The target is a nitrate ABC transporter ATPase from Coriobacteriia, possibly a single domain of it.

Target sequence: MTKCMRDVVLEDPMFGEFLVDKGFPFSVENPITELVTFEDVVQMRRLDKDAFLAEYDAYRSNGGRLAEGAGSR

Starting minibinder: PRLIFDSRAIAETAVDILNFAGGYPIEPEPIGPNGSRVEVRVGAAPLPDVVRRVLRKLAARASRRDRATLDAYINN

This is the structural model for those sequences.
């Protein structure tokens, strides 16, 4: 079935860091991460899923940092 | 309406869910003798279905009193 956000961020810790840096309360210590799936997050915050995941791709390419932007490497 | 919780952890999680979905900060306030209970002020507006489902998952993990509080809010 659909994986909760706690499992998502445990399997991909950099995504958990991305979410915190974006101001989401989805650290592994927060109980809300056991209650919601990523699709729930998208619905609750009315995210553009594709744009959000593209921001994460840039975050990964920039060594896990938002501030320096998503410049090509 | 006002929700009164026995568990600070449950109250804080409910607040996190509501603030996450609505984007307006709500803070739990300790009340009663020695701050032993927690009050959360919530709006009367209908809850989106996703919020209701998530709060129901929280209620399933709460004590009987706090679950009843959440269920009344969810179903109201």
């Amino acid at each position: 079935m659909t994986k909760c956000m706690r499992d998502v961020v445990l399997e991909d810790p950099m995504f958990g860091e991305f979410l915190v840096d974006k101001g989401f309360p989805f650290s592994v210590e927060n109980p809300i991460t056991e209650l919601v799936t990523f699709e729930d997050v998208v619905q609750m915050r009315r995210l553009d899923k594709d744009a959000f995941l593209a921001e994460y791709d840039a975050y990964r390419s920039n060594g896990g940092r938002l501030a320096e932007g998503a410049g090509s490497r | 309406p006002r929700l009164i919780f026995d568990s600070r952890a449950i109250a804080e999680t409910a607040v996190d869910i509501l603030n996450f979905a609505g984007g307006y900060p709500i803070e739990p306030e300790p009340i009663g003798p020695n701050g032993s209970r927690v009050e959360v002020r919530v709006g009367a507006a209908p809850l989106p279905d996703v919020v209701r489902r998530v709060l129901r998952k929280l209620a399933a993990r709460a004590s009987r009193r706090d679950r009843a509080t959440l269920d009344a809010y969810i179903n109201n």

Every structure and binding effect described here is predicted by computation, and none is measured.

The first candidate combines Thr13Trp and Arg61Tyr. The binder's Thr13 grazes target Pro31, Ile32 and Leu35, while its Arg61 forms a salt bridge with target Glu34 and rests on Leu35. In the computational screen, the pair is predicted to weaken binding. Trp13 meets target Pro31 and Tyr61 keeps the Leu35 contact, but the salt bridge is gone, which may outweigh the added packing.

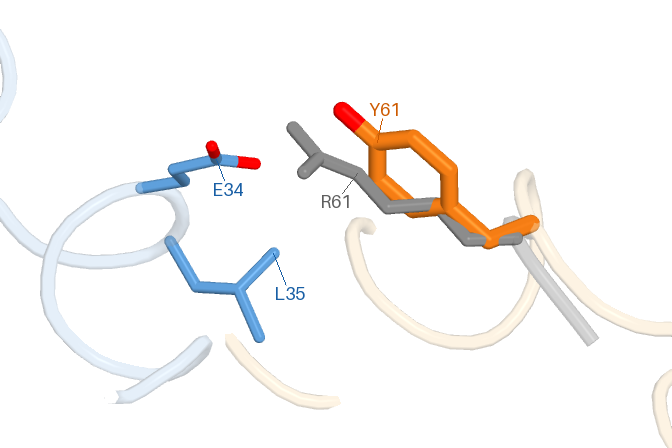
Arg61Tyr, with the old side chain gray, the new one orange and target Glu34 and Leu35 blue. Here and below, any dashes link polar atoms that lie close in one sampled model; some don't hold up in repeat predictions, and the text doesn't count them.

Val50Lys and Val54Lys alter helix 2, where Val50 lies against target Asp40, Gln43 and Met44, and Val54 against Val36 and Asp40. Given both, the binder is expected to bind far worse. No reliable pose emerges; plausibly, long charged side chains fit poorly into this close packing, even beside an aspartate.

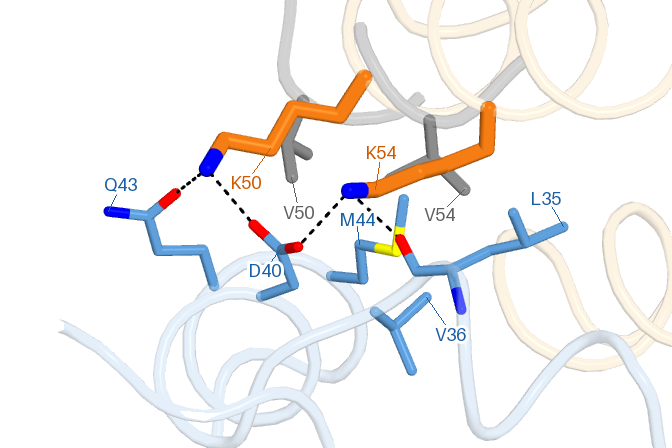
Val54Lys and Val50Lys with target Val36, Asp40, Gln43 and Met44.

Pro48Glu changes a binder loop residue with no stable target contact. The variant is predicted to perform on par with the working design and is not kept. Glu48 forms a salt bridge with target Arg46, perhaps too exposed to water to add much.

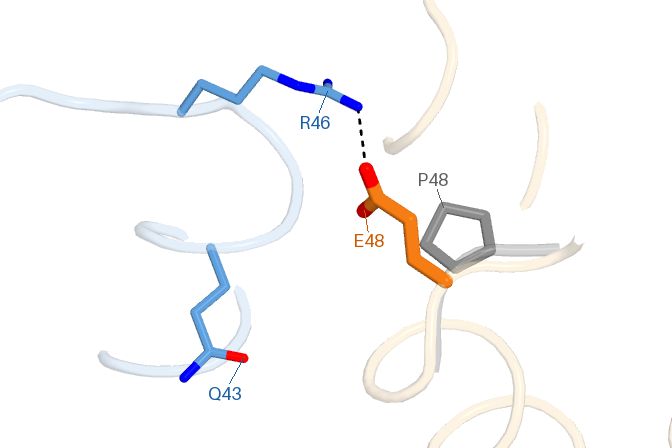
Pro48Glu with target Gln43 and Arg46.

Val50Ile, Leu58Ala and Arg61Leu change the valine beside target Met44 and two residues covering target Leu35, with Arg61 also pairing with Glu34. The screen predicts weaker binding. Ile50 keeps the valine's partners, but Ala58 and Leu61 only skim Leu35, the salt bridge disappears, and binder Ala21 leaves Met44. Uncovering the leucine and losing the charge pair are likely costs.

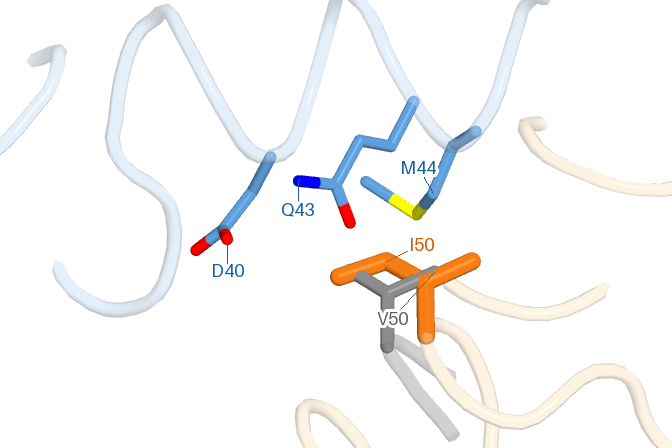
Val50Ile with target Asp40, Gln43 and Met44.

Phe20Lys comes with Arg61Lys, at the partner of target Glu34. Phe20, on helix 1, nestles among target Phe24, Pro25, Phe26, Val41, Met44 and Arg45. With these mutations, the binder is expected to bind worse. The complex cannot be modelled with confidence, though lysine seems a poor substitute for an aromatic ring in a largely hydrophobic pocket edged by arginine.

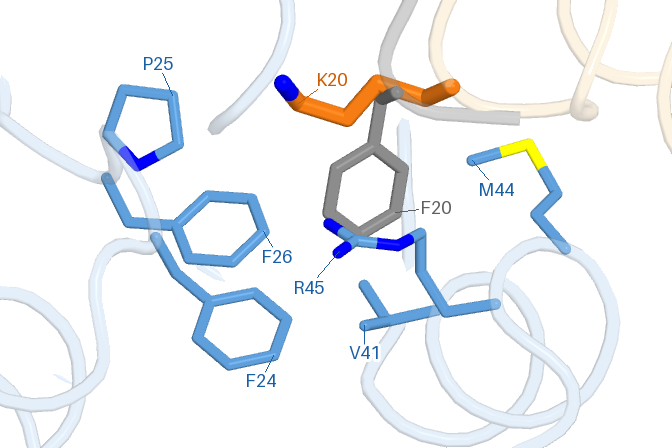
Phe20Lys with target Phe24, Pro25, Phe26, Val41, Met44 and Arg45.

Ala21Met and Val50Asn replace two residues that meet target Met44. Against the target, this candidate is predicted to fall below the working design. Met21 hardly reaches Met44, and Asn50 keeps that contact but loses Asp40 and Gln43. Binder Asp16 gains a hydrogen bond to target Asn30 and binder Val54 reaches target Leu35, apparently without making up for the poorer fit.

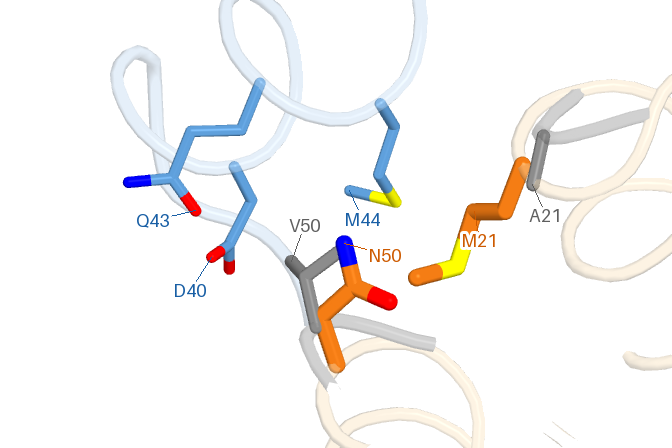
Val50Asn and Ala21Met with target Asp40, Gln43 and Met44.

Lys57Arg changes a helix 2 residue that lies on target Leu35 and hydrogen-bonds to its backbone. In the screen, it is predicted to strengthen binding, and it enters the working design. Arg57 keeps both interactions and adds a salt bridge with target Asp40. Its broad guanidinium group probably serves the backbone carbonyl and the carboxylate together more easily than lysine's single amine.

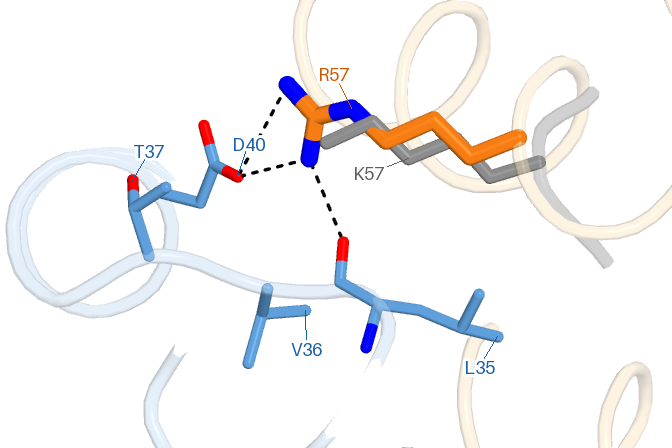
Lys57Arg with target Leu35, Val36, Thr37 and Asp40.

Val54Ala, Arg57Lys and Arg61Glu act on the helix 2 face that meets target Glu34, Leu35, Val36 and Asp40. A binder given all three is expected to bind worse. Ala54 makes only glancing contacts, Lys57 loses the hydrogen bond and salt bridge, and Glu61 sits near the like charge of target Glu34. Lost contacts and repulsion may both contribute.

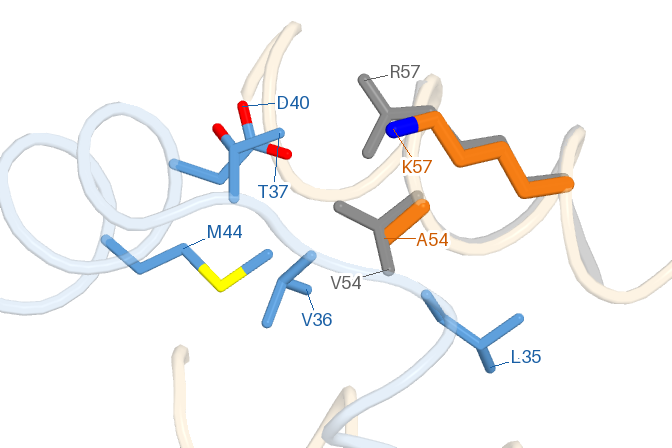
Arg57Lys and Val54Ala with target Leu35, Val36, Asp40 and Met44.

Val50Met, Arg53Tyr and Arg57Trp surround target Asp40, which touches the valine and pairs with both arginines; Arg53 also hydrogen-bonds to target Gln43. The variant's computed performance is far below the working design's. Its placement is uncertain, but removing two positive charges and adding bulk could leave Asp40 crowded and unpaired.

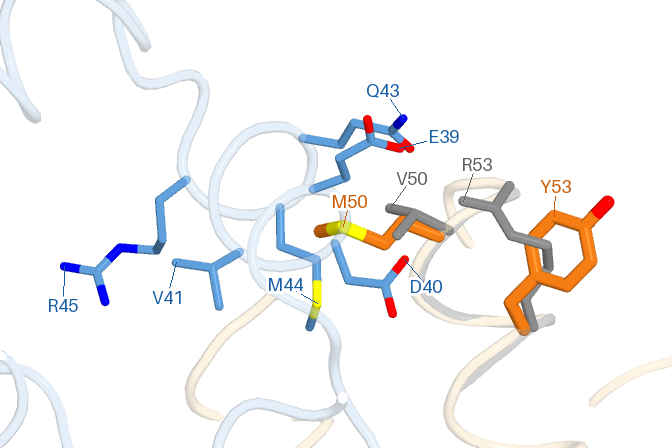
Val50Met and Arg53Tyr, laid onto the earlier design's pose, with target Asp40, Gln43 and Met44.

Asp16Pro, Phe20Asp and Arg61Pro replace, respectively, a light contact with target Asn30 and Ile32, the ring in the pocket, and the partner of target Glu34. The screen predicts weakened binding. Pro16 and binder Thr13 meet target Ile32, Asp20 pairs with target Arg45 and touches Met44, and Pro61 has no lasting contact. The new salt bridge probably cannot repay a mostly vacated pocket, and prolines may strain both helices.

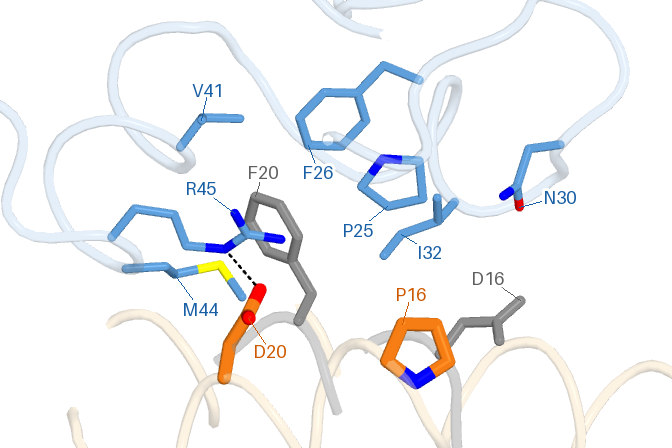
Phe20Asp and Asp16Pro with target Phe26, Asn30, Ile32, Met44 and Arg45.

Arg57Met and Arg61Ala replace the arginines that lie on target Leu35 and pair with Asp40 and Glu34. With both mutations, the binder is expected to bind far worse. Met57 retains only the Leu35 packing, Ala61 disengages, and binder Arg53 loses its hydrogen bond to target Gln43. Nonpolar contact alone seems insufficient along this acidic stretch.

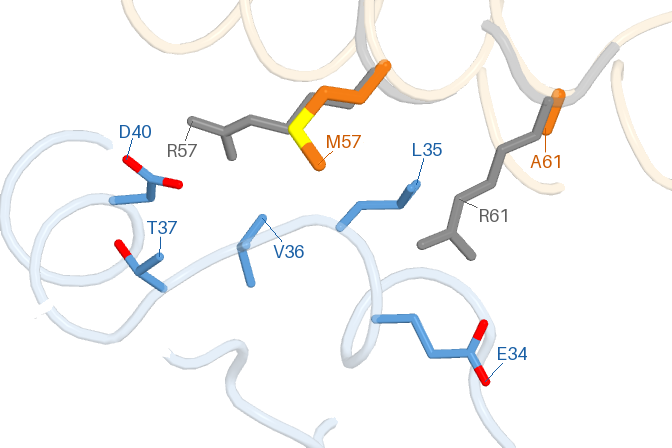
Arg57Met and Arg61Ala with target Glu34, Leu35 and Asp40.

Ile17Met changes a helix 1 residue resting on target Ile32. The variant is predicted to perform worse than the working design. Met17 keeps Ile32 and also reaches target Val36 and Met44, so the contacts do not explain the result. Immobilizing a more flexible side chain is one possible cost.

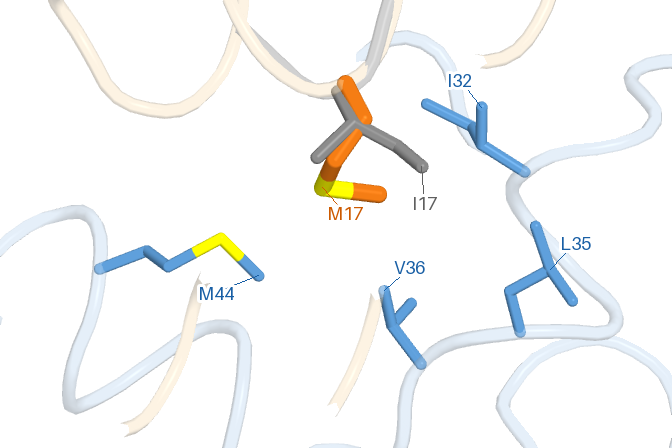
Ile17Met with target Ile32, Leu35, Val36 and Met44.

Pro1Ser and Leu3Tyr, at strand 1 positions that do not engage the target, accompany Asp16Ile on helix 1, where the aspartate brushes target Asn30 and Ile32. The screen predicts stronger binding, and all three join the working design. Ile16 settles against target Pro31 and Ile32, while Ser1 and Tyr3 remain unengaged. Matching a nonpolar patch with a nonpolar side chain is a plausible reason, although no candidate isolates it.

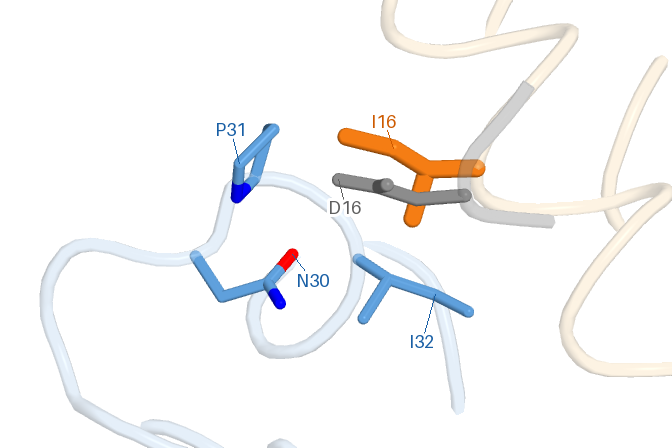
Asp16Ile with target Asn30, Pro31 and Ile32.

Ile16Gln and Val54Thr put polar groups where the binder meets target Pro31 and Ile32, and Val36, respectively. Given these, the binder is expected to bind about as well as before, and the working design stands. Gln16 makes only faint contacts, while Thr54 shifts to target Leu35 and Met44. The effects may be small or may cancel, which cautions against crediting Ile16 alone for the previous gain.

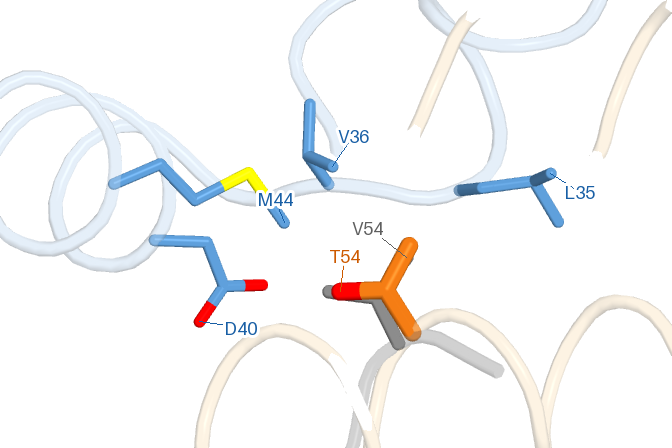
Val54Thr with target Leu35, Val36, Asp40 and Met44.

Asp6Glu, Thr13Ala and Arg57Lys come next. Loop residue Asp6 has no stable target partner, Thr13 now rests on target Pro31, and Arg57 touches target Met1 as well as Leu35 and Asp40. This candidate is predicted to fall far below the working design. Ala13 keeps Pro31, Glu6 stays free, and Lys57 loses only Met1, while binder Ala21 slips off target Met44. These modest changes do not account for so large a drop.

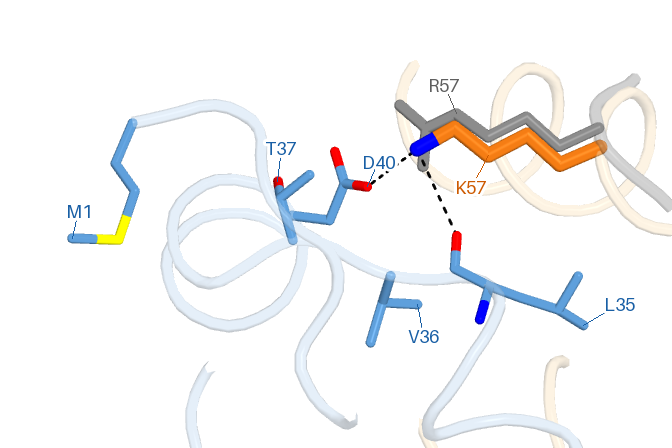
Arg57Lys with target Met1, Leu35 and Asp40.

Ile17Phe, Arg57Lys and Asp71Arg change the isoleucine on target Ile32, the same arginine, and a helix 3 residue outside the interface. The screen predicts much weaker binding. Phe17 adds target Val36 and Met44, Lys57 holds Leu35 and Asp40, and Arg71 stays unengaged. Binder Ile16 gains target Pro25, but binder Phe20 and Ala21 lose target Ile32 and Met44, respectively. The larger ring may displace its neighbours, though its effect cannot be separated from the other mutations.

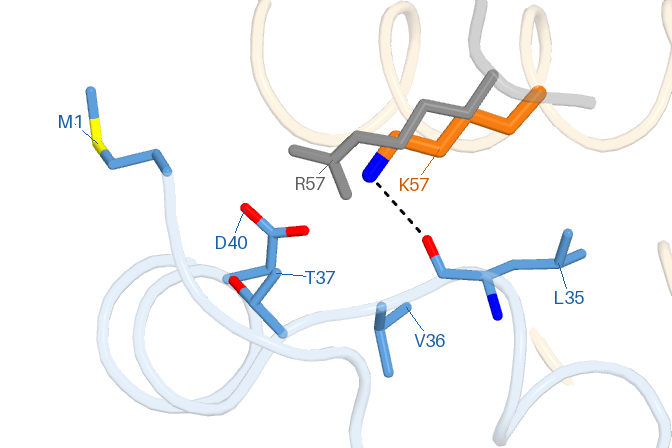
Arg57Lys with target Met1, Leu35, Val36, Thr37 and Asp40.

Ala21Ile enlarges a helix 1 residue that touches target Met44. With isoleucine there, the binder is expected to bind worse. Ile21 meets the same methionine and gains no partner, so the contacts offer no clear cause; a branched side chain may suit this spot on the helix less well than alanine.

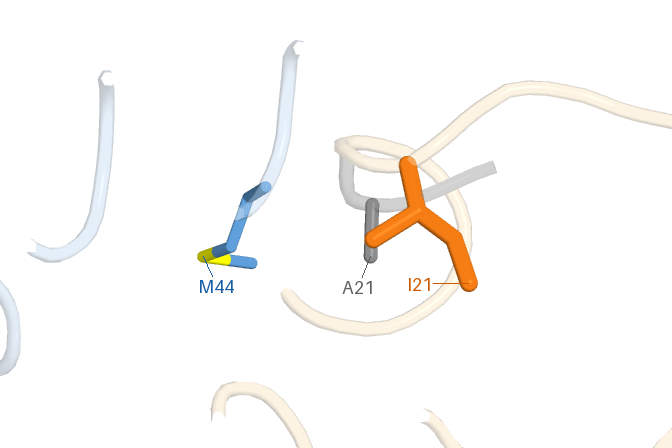
Ala21Ile with target Met44.

Ile4Leu on strand 1 is paired with Pro48Glu in the loop, and neither old residue holds a target contact. The variant is predicted to outperform the working design, and both mutations are kept. Leu4 stays off the target, while Glu48 again pairs with target Arg46. Since Pro48Glu alone makes little difference in the starting design, the bridge is not a sufficient explanation. Leu4 may help the fold, or the mutations adopted in between may make the bridge more useful.

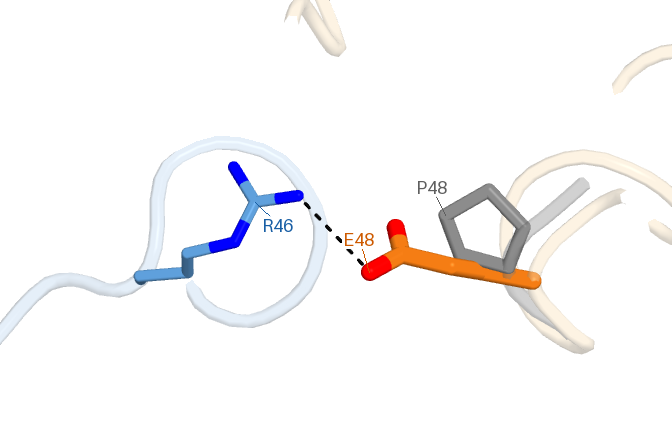
Pro48Glu with target Arg46.

Pro25Asp changes a binder loop residue with no persistent target contact. In the screen, it is predicted to leave binding about the same, and it is not adopted. Asp25 finds no partner either, consistent with a position outside the interface.

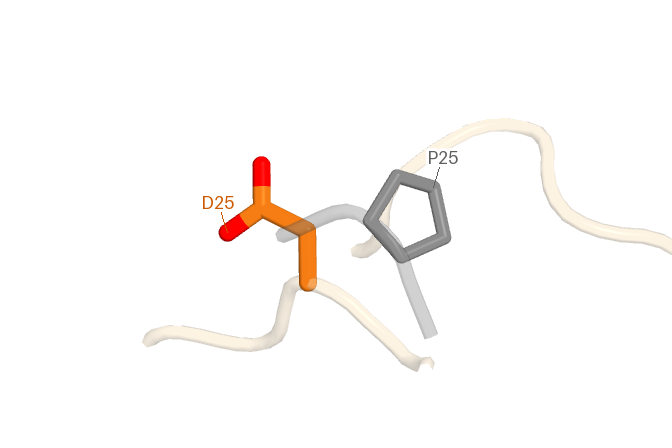
Pro25Asp, with the old binder laid onto the new pose and no target residue near enough to draw.

The best design overall carries Pro1Ser, Leu3Tyr, Ile4Leu, Asp16Ile, Pro48Glu and Lys57Arg. It is predicted to bind far better than the starting design, and its interface is modelled with confidence.

Final sequence: SRYLFDSRAIAETAVIILNFAGGYPIEPEPIGPNGSRVEVRVGAAPLEDVVRRVLRRLAARASRRDRATLDAYINN

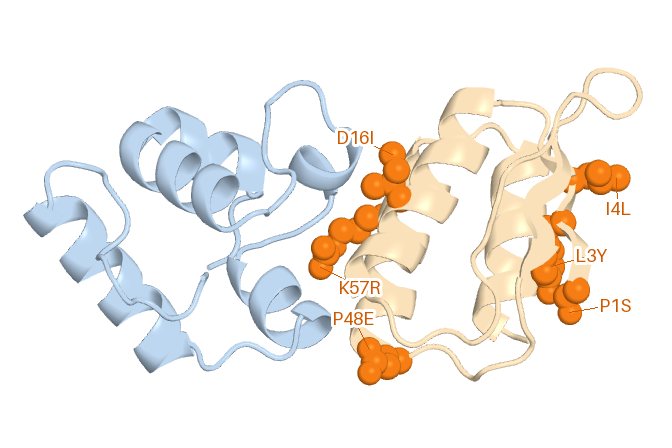
The whole final complex, with the target pale blue, the binder pale orange and side chains that differ from the start as orange spheres.

The predictions favor a binder that covers the target's hydrophobic surface and pairs with the charges around it. On helix 1, that means aromatic Phe20 in the pocket formed by target Phe24, Pro25, Phe26, Ile32, Val41, Met44 and Arg45. Beside it, binder Ile17 on target Ile32 is preferred to methionine, and small Ala21 on target Met44 to isoleucine; Ala21 also makes a backbone hydrogen bond with target Arg46 in the final model. Binder Thr13 and Ile16 cover target Pro31, although the need for a nonpolar residue at 16 is less certain.

On helix 2, the favored pattern is compact Val50 and Val54 against target Met44 and Val36, with Leu58 on target Leu35. Arginines supply the polar contacts: binder Arg53 and Arg57 pair with target Asp40, and binder Arg61 with target Glu34. Arg57, which also holds the backbone of target Leu35, is the only gain traced to a single mutation, and every candidate that replaces it fares worse. Binder Glu48 opposite target Arg46 belongs to the best design, though its own contribution is unresolved.

The predictions disfavor charged residues at binder positions 20, 50 and 54, extra bulk at 17 and 21, helical prolines, and replacement of the interface arginines, with most of that evidence coming from combined mutations. They favor preserving the filled pocket and its neighbouring salt bridges over simply reaching more target residues.